Mutating a minibinder against a STAS domain protein

The surface covered by the binder lay where several loops of the target met its helices. It offered exposed backbone groups for hydrogen bonding beside a largely hydrophobic helical patch. The target was a STAS domain protein from Planctomycetota, possibly one domain of a longer chain, and the minibinder had 87 residues. All structures and effects on binding were computed by structure prediction, not measured.

Target sequence: MVTTTTQGAVAVLAVDAPLNAESSDALRSAVEALPRIGRPQLVIDLSGVPLIDSAGCEALLDVRDSVCDIGGACCLAGVAPLCRDILWAAGLDEGFDVFQGTKEAVASYAR

Starting binder sequence: SEVKSIILDLYETEDGDYIFRITLLDEDGEVLGEYEWLFKNISFRKVERLGKRIAEALYEYIISSGISLEEAEELLEEAIAILARRR

Folding the sequences together gives this model.
């Protein structure tokens, strides 16, 4: 399940399921449904994600790349210890800014 | 549908990486879920530990079956032992 909320200009996409092939499709669809206003500022809230597999890792990279390609930015929030270790083992640990929670992640976009 | 079987697979790639796969099956052998990880730059000992944590997470959050947490850990350890013997 992917839930979209907005905090100011920042879109927060919360995933509340294991991040696998099915939920990854939902995540990609949620990103595509975001309003095309300016350059996107995105937070992927992983606090409800107990497990990420390779399809999930690919989706995170795809979303980041698609957002960055149009001048936006993307970061992660609330990554549990297991998911952090999975991301590290998969070679993704340096590919994202990671915040403790959505509040900190949203605040990072304030200059 | 209810999970009746769990298949754990662990493969070493030519590049020295590991592919870990978990397949969940119902009583008819139909796939209820399939999860795969590519582990890079990770020692065999760390693969074992991470795999156990993943199996525990699946048990706690995804799987309600006749297979206990202890049985899931034994299946993972058996798969890892097979890989170690084949080198």
């Amino acid at each position: 399940m992917v839930t979209t909320t907005t905090q100011g200009a920042v879109a927060v996409l919360a995933v509340d399921a294991p991040l696998n092939a099915e939920s990854s499709d939902a995540l990609r669809s949620a990103v595509e449904a975001l309003p095309r206003i300016g350059r996107p500022q995105l937070v992927i809230d992983l606090s409800g994600v107990p497990l990420i597999d390779s399809a999930g890792c690919e989706a995170l990279l795809d979303v980041r790349d698609s957002v960055c390609d149009i001048g936006g930015a993307c970061c992660l929030a609330g990554v549990a210890p297991l998911c952090r270790d999975i991301l590290w083992a998969a070679g993704l640990d340096e590919g994202f800014d990671v915040f403790q929670g959505t509040k900190e992640a949203v605040a990072s976009y304030a200059r | 549908s209810e999970v009746k079987s769990i298949i754990l697979d662990l493969y070493e790639t030519e590049d020295g990486d590991y592919i870990f796969r978990i397949t969940l099956l119902d009583e008819d052998g139909e796939v209820l879920g399939e999860y795969e990880w590519l582990f890079k730059n990770i020692s065999f000992r760390k693969v074992e530990r991470l795999g156990k944590r993943i199996a525990e997470a699946l048990y706690e959050y995804i799987i309600s079956s006749g297979i206990s947490l202890e049985e899931a850990e034994e299946l993972l350890e058996e798969a890892i032992a097979i890989l170690a013997r084949r080198r």

The starting binder used mainly its third strand and first helix. On the strand, E36 and L38 made backbone hydrogen bonds to target S54, while Y35, W37 and F39 supplied aromatic contacts. In the following loop, K40 bonded backbone to backbone with target A89. On the helix, L50, I54 and L58 lay against target L51 or I86, R53 formed a salt bridge with target D85, and Y61 met target P50. This design was the first lead, and each trial was built on and compared with the current lead.

In trial 1, variant K46L/I54Y behaved in the prediction as a severely compromised binder. On the binder's helix, K46 had only grazed target W88, whereas I54 had nestled against target L51 and I86. The variant could not be placed reliably on the target. A rigid, hydroxyl-bearing ring may have fitted poorly between those aliphatic side chains, although the two mutations were not separated. Both were discarded.

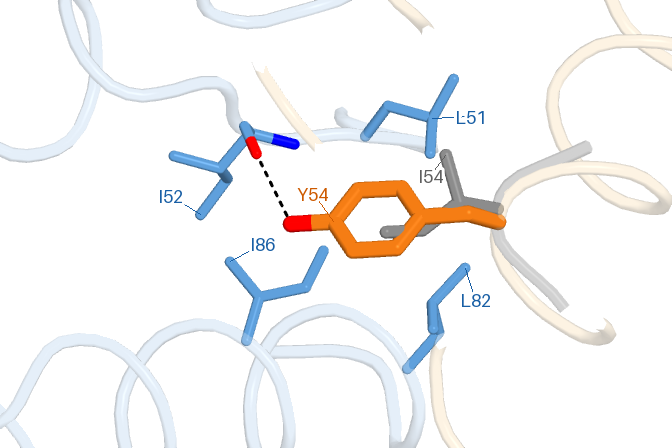
Binder mutation I54Y near target L51, I52, L82 and I86, with the old side chain gray, the new one orange and target residues blue, as in all close-ups. Each close-up shows one of several predicted models, with close polar atoms joined by dashes; the text goes by what most predictions agree on, which may be fewer bonds.

For binding to the target, the L38F, F39L and L58H mutations of trial 2 were predicted to be very harmful. Binder L38 had bonded to target S54 through its backbone, F39 had covered target A89, and L58 had touched target L51. No dependable complex emerged. Shrinking one nonpolar contact and making another polar could both have contributed, and the lead was kept.

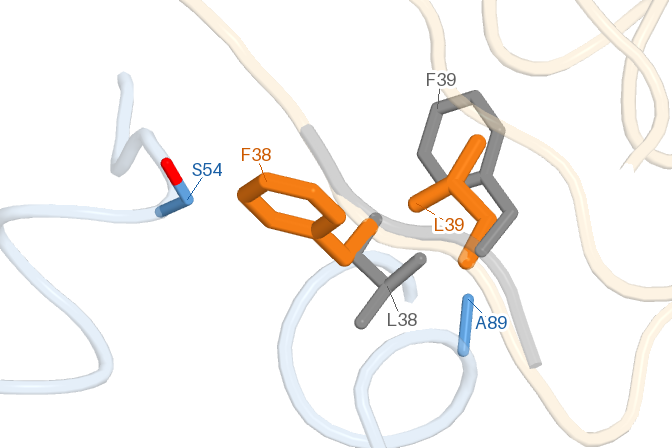
Binder mutations L38F and F39L with target S54 and A89.

In trial 3, R53I with I54H amounted to a large downgrade in predicted binding. Binder R53 had rested against target L82 while pairing its charge with target D85, something isoleucine cannot do. Histidine at binder position 54 brought a polar ring to target L51 and I86. Either could explain why the binding mode became uncertain, and neither was retained.

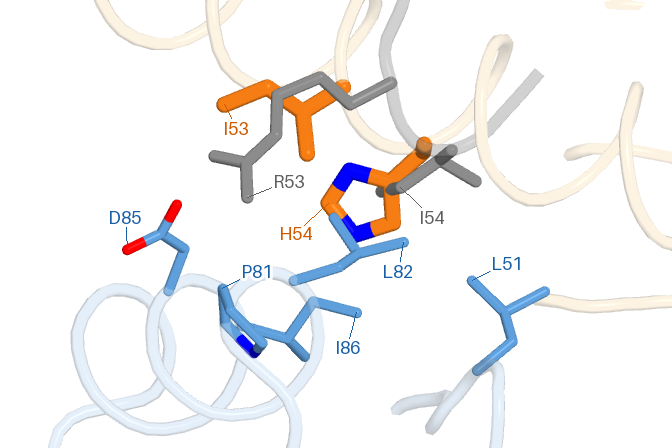
Binder mutations R53I and I54H with target L51, P81, L82, D85 and I86.

Following W37Y, N41D and K46L in trial 4, the binder was predicted to bind much more weakly, and the set was dropped. Binder W37 had spread across target L51, I52 and D53 and donated a hydrogen bond to the I52 backbone, while N41 and K46 had only brushed target W88. Tyrosine holds its donor in a different place and may have missed that bond, but the variant gave no trustworthy structure in which to check.

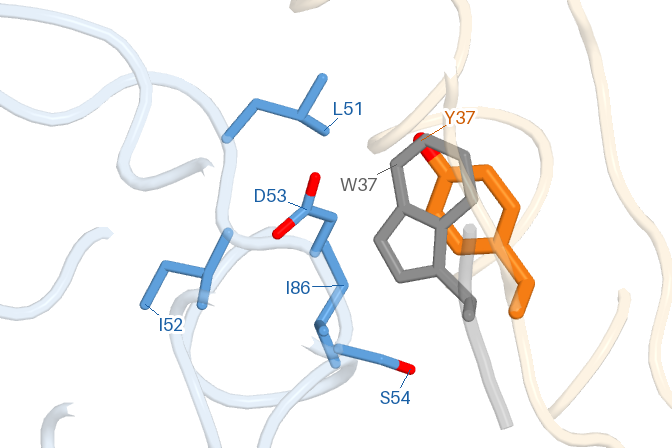
Binder mutation W37Y, laid onto the earlier design's pose, with target L51, I52, D53, S54 and I86.

After F39E, K46R and L50M in trial 5, the binder was expected to bind far more loosely. K46R kept a positive charge near target W88, and L50M kept a nonpolar chain where leucine had met target I86. F39E was the harshest change chemically, replacing the ring against target A89 with a carboxylate that is costly to bury. With no reliable placement, that remained only a suspicion. The lead stood.

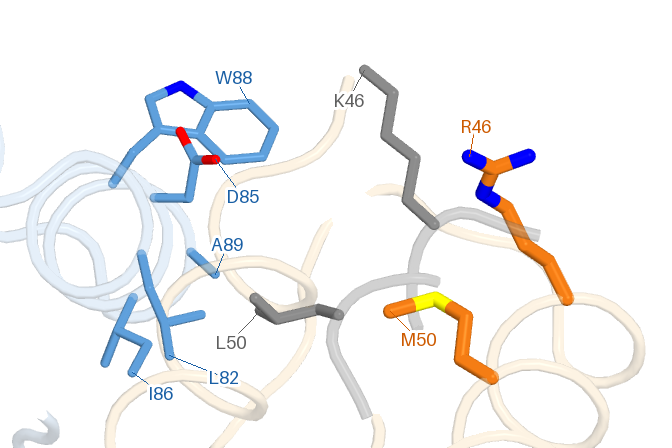
Binder mutations L50M and K46R, laid onto the earlier design's pose, with target L82, D85, I86, W88 and A89.

With K46L, L58D and I62V in place in trial 6, predicted binding fell sharply. Binder I62 had made no lasting contact and K46 very little, but L58 had lain against target L51. Aspartate is a poor partner for leucine and a weak helix former, so it may have disturbed the interface or the binder itself. The complex was left unresolved, and the mutations were rejected.

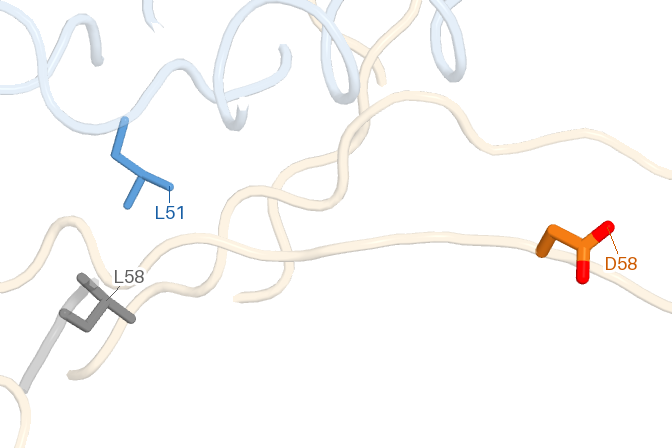
Binder mutation L58D, laid onto the earlier design's pose, with target L51.

In trial 7, variant L38E/F44L behaved as an improved binder in the model. On the strand, E38 kept the backbone hydrogen bond that leucine had made to target S54. On the helix, binder position 44 had no persistent target contact before or after. The contacts therefore did not explain the gain, and neither mutation could be credited alone. Both entered the current lead.

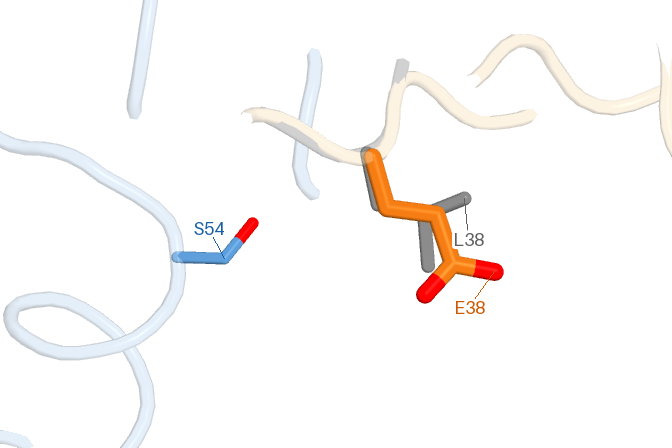
Binder mutation L38E with target S54.

For predicted binding, E36Y, W37E and A57V in trial 8 were highly damaging. Binder E36 had held target S54 through backbone bonds, W37 had bonded to the backbone of target I52, and A57 had sat against target L51. A charged glutamate cannot donate the tryptophan's hydrogen bond and would lie near target D53, while valine might crowd the helix face. No credible arrangement was found to test these ideas, and the lead was unchanged.

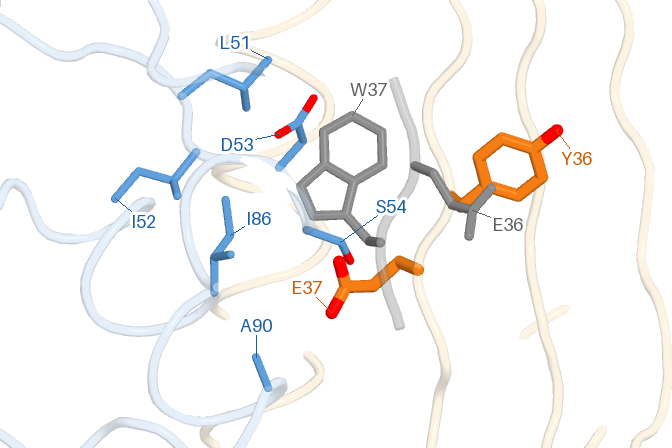
Binder mutations W37E and E36Y, laid onto the earlier design's pose, with target L51, I52, D53, S54, I86 and A90.

In trial 9, E36D, K46R and I54T added up to a steep downgrade in modelled binding, with no well-defined complex. Aspartate is less suited to strands than glutamate and may have unsettled the backbone bonds to target S54. Threonine offered target L51 and I86 less nonpolar surface than isoleucine had. K46R was a conservative change near target W88. None was carried forward.

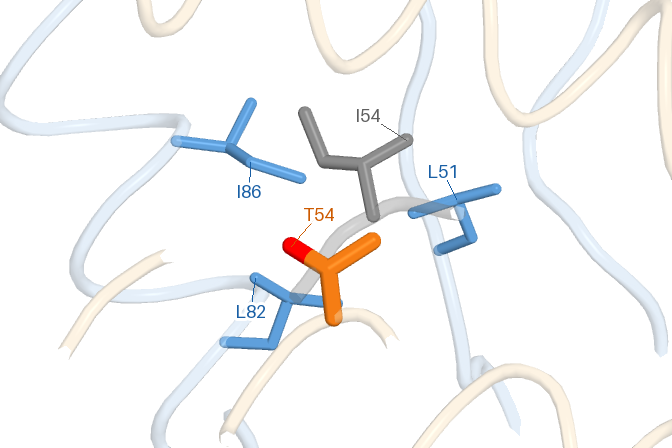
Binder mutation I54T with target L51, L82 and I86.

Following E38M and L50N in trial 10, predicted binding was much weaker. E38M removed the glutamate from a strand position whose backbone bonded to target S54, and L50N put a polar amide where leucine had met target I86. The loss of a nonpolar partner for that isoleucine was a plausible cause, but the variant's position on the target was too uncertain to say. Both were abandoned.

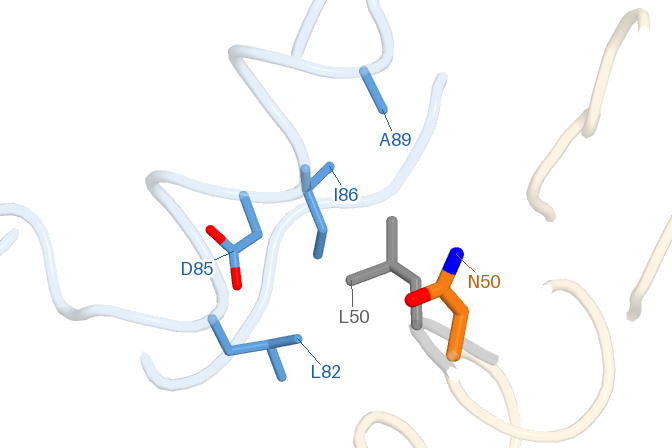
Binder mutation L50N with target L82, D85, I86 and A89.

After I42V, R53H and A57Y in trial 11, the model indicated far looser binding and no settled placement. Valine shortened the binder loop residue touching target W88 and A89. Histidine, shorter than arginine and mostly neutral, was unlikely to sustain the salt bridge to target D85, and tyrosine added considerable bulk where alanine had met target L51. The current lead remained.

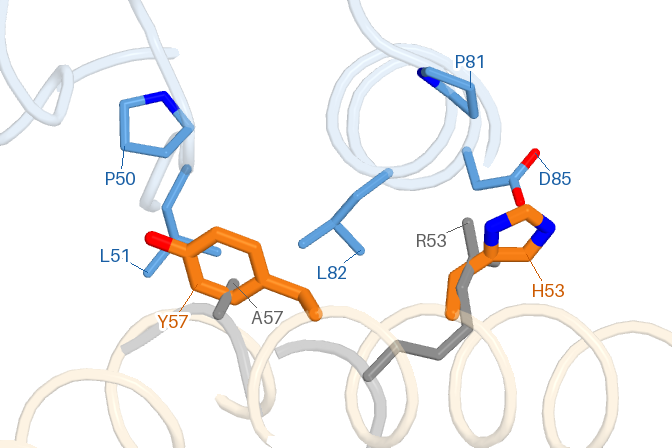
Binder mutations R53H and A57Y with target P50, L51, P81, L82 and D85.

With E38L, I54L and Y61M in place in trial 12, computed binding dropped steeply. Here the contacts could still be read. Binder L38 kept the backbone bond to target S54, and M61 touched target P18 as tyrosine had. Binder L54 kept target I86 but exchanged target L51 for L82. Side-chain shape may thus have mattered at position 54, although losing the glutamate or the aromatic ring could also have been responsible. The variant was set aside.

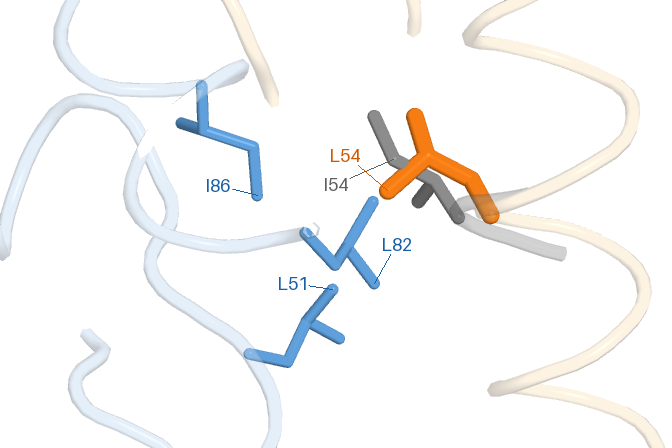
Binder mutation I54L with target L51, L82 and I86.

In trial 13, variant W37N/A79M/R86A was predicted to be a badly compromised binder and was not kept. Binder A79, in a loop, and R86, in the fourth strand, had made no steady contact with the target. Asparagine could still donate a hydrogen bond but lacked the broad ring that had covered target L51, I52 and D53. Without a reliable complex, a local effect could not be distinguished from changes elsewhere in the binder's fold.

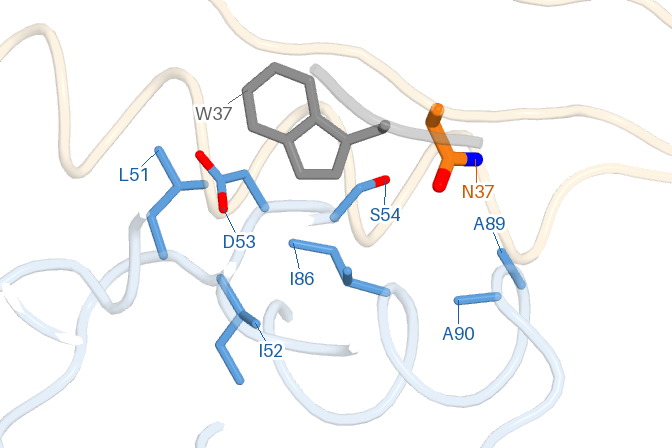
Binder mutation W37N, laid onto the earlier design's pose, with target L51, I52, D53, S54, I86, A89 and A90.

For binding to the target, E38Q, R53W and L58I in trial 14 were computed to be strongly detrimental. Glutamine neutralized the strand residue bonded to target S54, and isoleucine changed the branching of a helix residue next to target L51. Tryptophan could not replace the salt bridge to target D85, making R53W a reasonable suspect. The binding geometry was again uncertain, and the lead was retained.

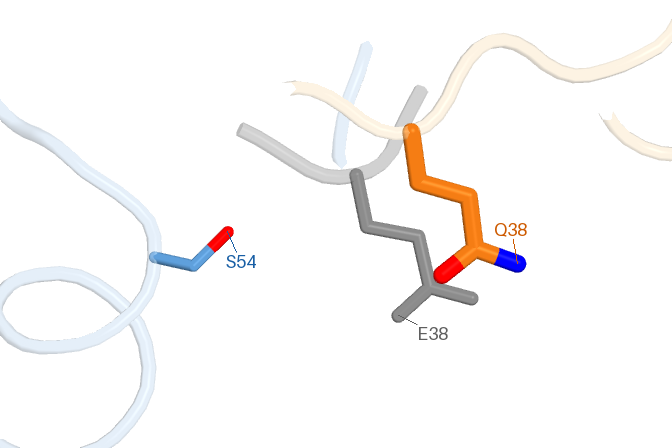
Binder mutation E38Q, laid onto the earlier design's pose, with target S54.

In trial 15, E36V, W37N and I54M came out as an upgrade to predicted binding, and all three joined the current lead. Binder V36, a good strand former, kept the backbone pairing with target S54, while its other backbone bond shifted to target D53. Binder N37 preserved the hydrogen bond to the target I52 backbone and the contact with D53, but no longer reached L51. Binder M54 spanned target L51, L82 and I86, probably helped by its long, flexible chain.

Elsewhere, binder Y35 gained target P18 and L51, and binder A57 gained target P50. Neighbors may therefore have compensated for the missing tryptophan ring. W37N had also been part of trial 13, so its outcome evidently depended on the mutations that accompanied it.

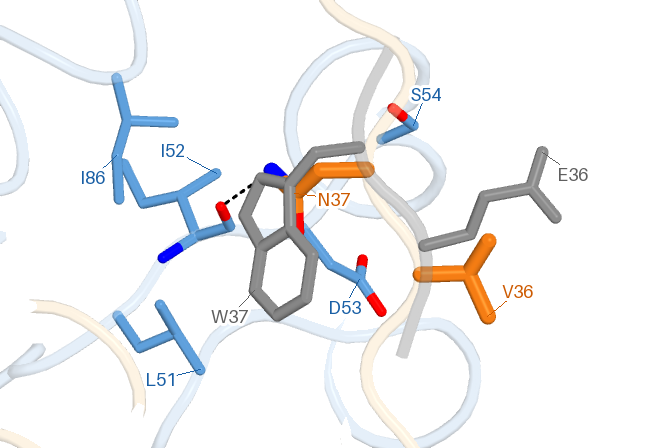
Binder mutations W37N and E36V with target L51, I52, D53, S54 and I86.

Following K4A, K52R and Y61W in trial 16, the binder was predicted to bind about as strongly as before. Binder positions 4 and 52 stayed out of regular contact. The larger ring at position 61 extended from target P18 to A17 and P50 as well. Aromatic rings sit well against prolines, but the broader contact brought no net benefit in this combination, and the mutations were not adopted.

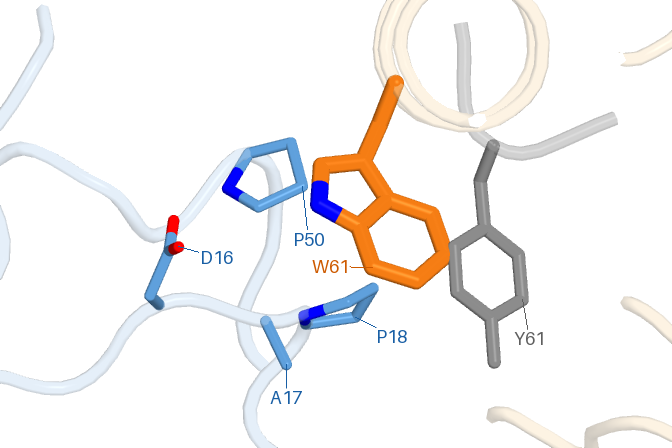
Binder mutation Y61W with target D16, A17, P18 and P50.

After F20V, G33D and A79P in trial 17, the binder was expected to bind more tightly, and this variant became the current lead. Binder positions 20 and 79 remained without steady contacts, and D33 only skimmed target N20. Other residues shifted: binder Y35 gained target D53, F39 gained target I86, V36 moved a backbone bond from target D53 back to S54, and A57 drew away from target P50. This suggested an indirect effect on how the binder sat, attributable to no single mutation.

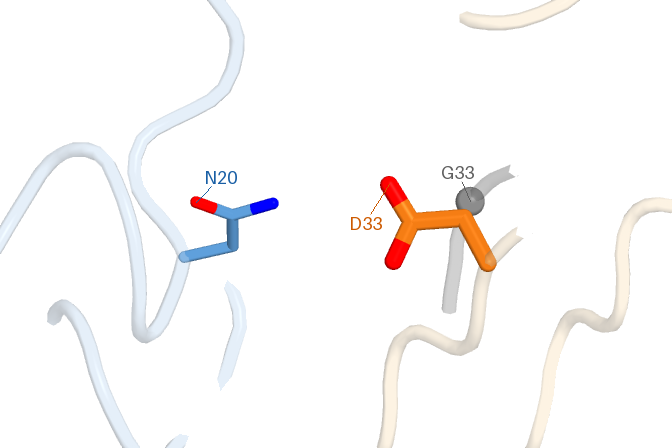
Binder mutation G33D with target N20.

With L50F, A57G and L58K in place in trial 18, modelled binding fell a long way and no dependable complex remained. These helix residues had by then made only light contacts: L50 with target L82, D85, I86 and A89, A57 with target P50 and L82, and L58 with target P18. Such contacts hardly explained the loss. Added bulk, a helix-weakening glycine and a new charge may instead have disturbed the binder's own structure. The set was discarded.

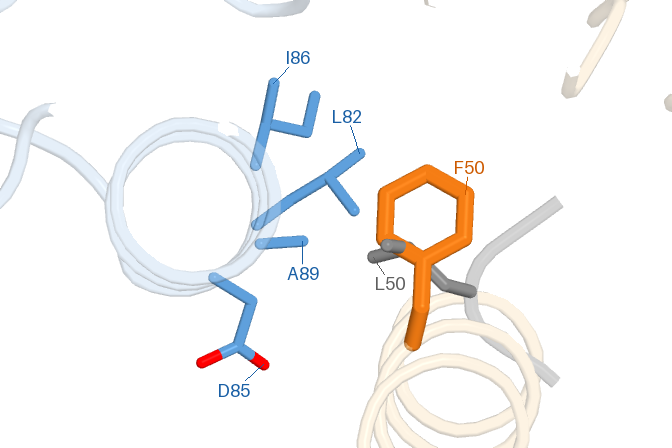
Binder mutation L50F with target L82, D85, I86 and A89.

In trial 19, variant K46I/S65Q/R85A behaved in the prediction as a binder roughly equivalent to the current lead, which was kept. Binder I46 made a new nonpolar contact with target W88, while positions 65 and 85 stayed clear of the interface. Meanwhile binder Y35 lost target D53, and F39 lost target I86 and A90. The gain at the rim may have been offset by these losses along the strand.

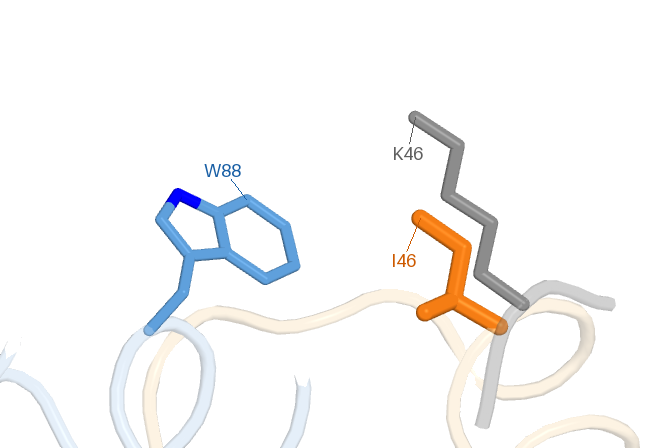
Binder mutation K46I with target W88.

The best design overall was that of trial 17, carrying F20V, G33D, E36V, W37N, L38E, F44L, I54M and A79P. Its interface was modelled with confidence, and its predicted binding was far better than that of the starting design.

Final binder sequence: SEVKSIILDLYETEDGDYIVRITLLDEDGEVLDEYVNEFKNISLRKVERLGKRMAEALYEYIISSGISLEEAEELLEEPIAILARRR

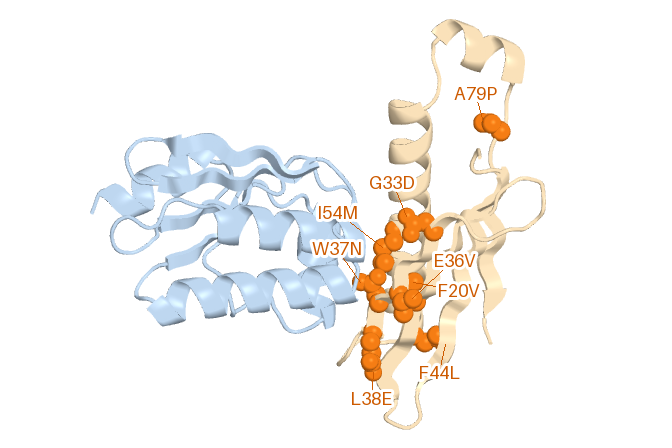
The whole final complex, with the target pale blue, the binder pale orange and side chains that differ from the start shown as orange spheres.

The predictions favored a binder that laid a strand along target I52 to S54. Binder positions 36 and 38 bonded to target S54 through their backbones, with valine and glutamate the preferred pair among those tried. Position 37 appeared to need a well-placed donor for the target I52 backbone, and asparagine sufficed in the right setting. Aromatic residues flanked this segment, with binder Y35 against target P18, N20, L51 and D53, and F39 against target I86, A89 and A90. Binder K40 and I42 held target A89 by a backbone bond and a nonpolar contact, respectively.

On the binder's helix, the predictions favored a flexible, nonpolar methionine at position 54 to span target L51, L82 and I86, an arginine at 53 to pair with target D85, and an aromatic ring at 61 near target P18 and P50. They disfavored variants that lost R53 or F39, put rings or polar groups at 54, or altered L50, A57 or L58. Extra contact at the rim brought no predicted gain. Because every trial combined mutations, these preferences applied most securely to the combinations tested.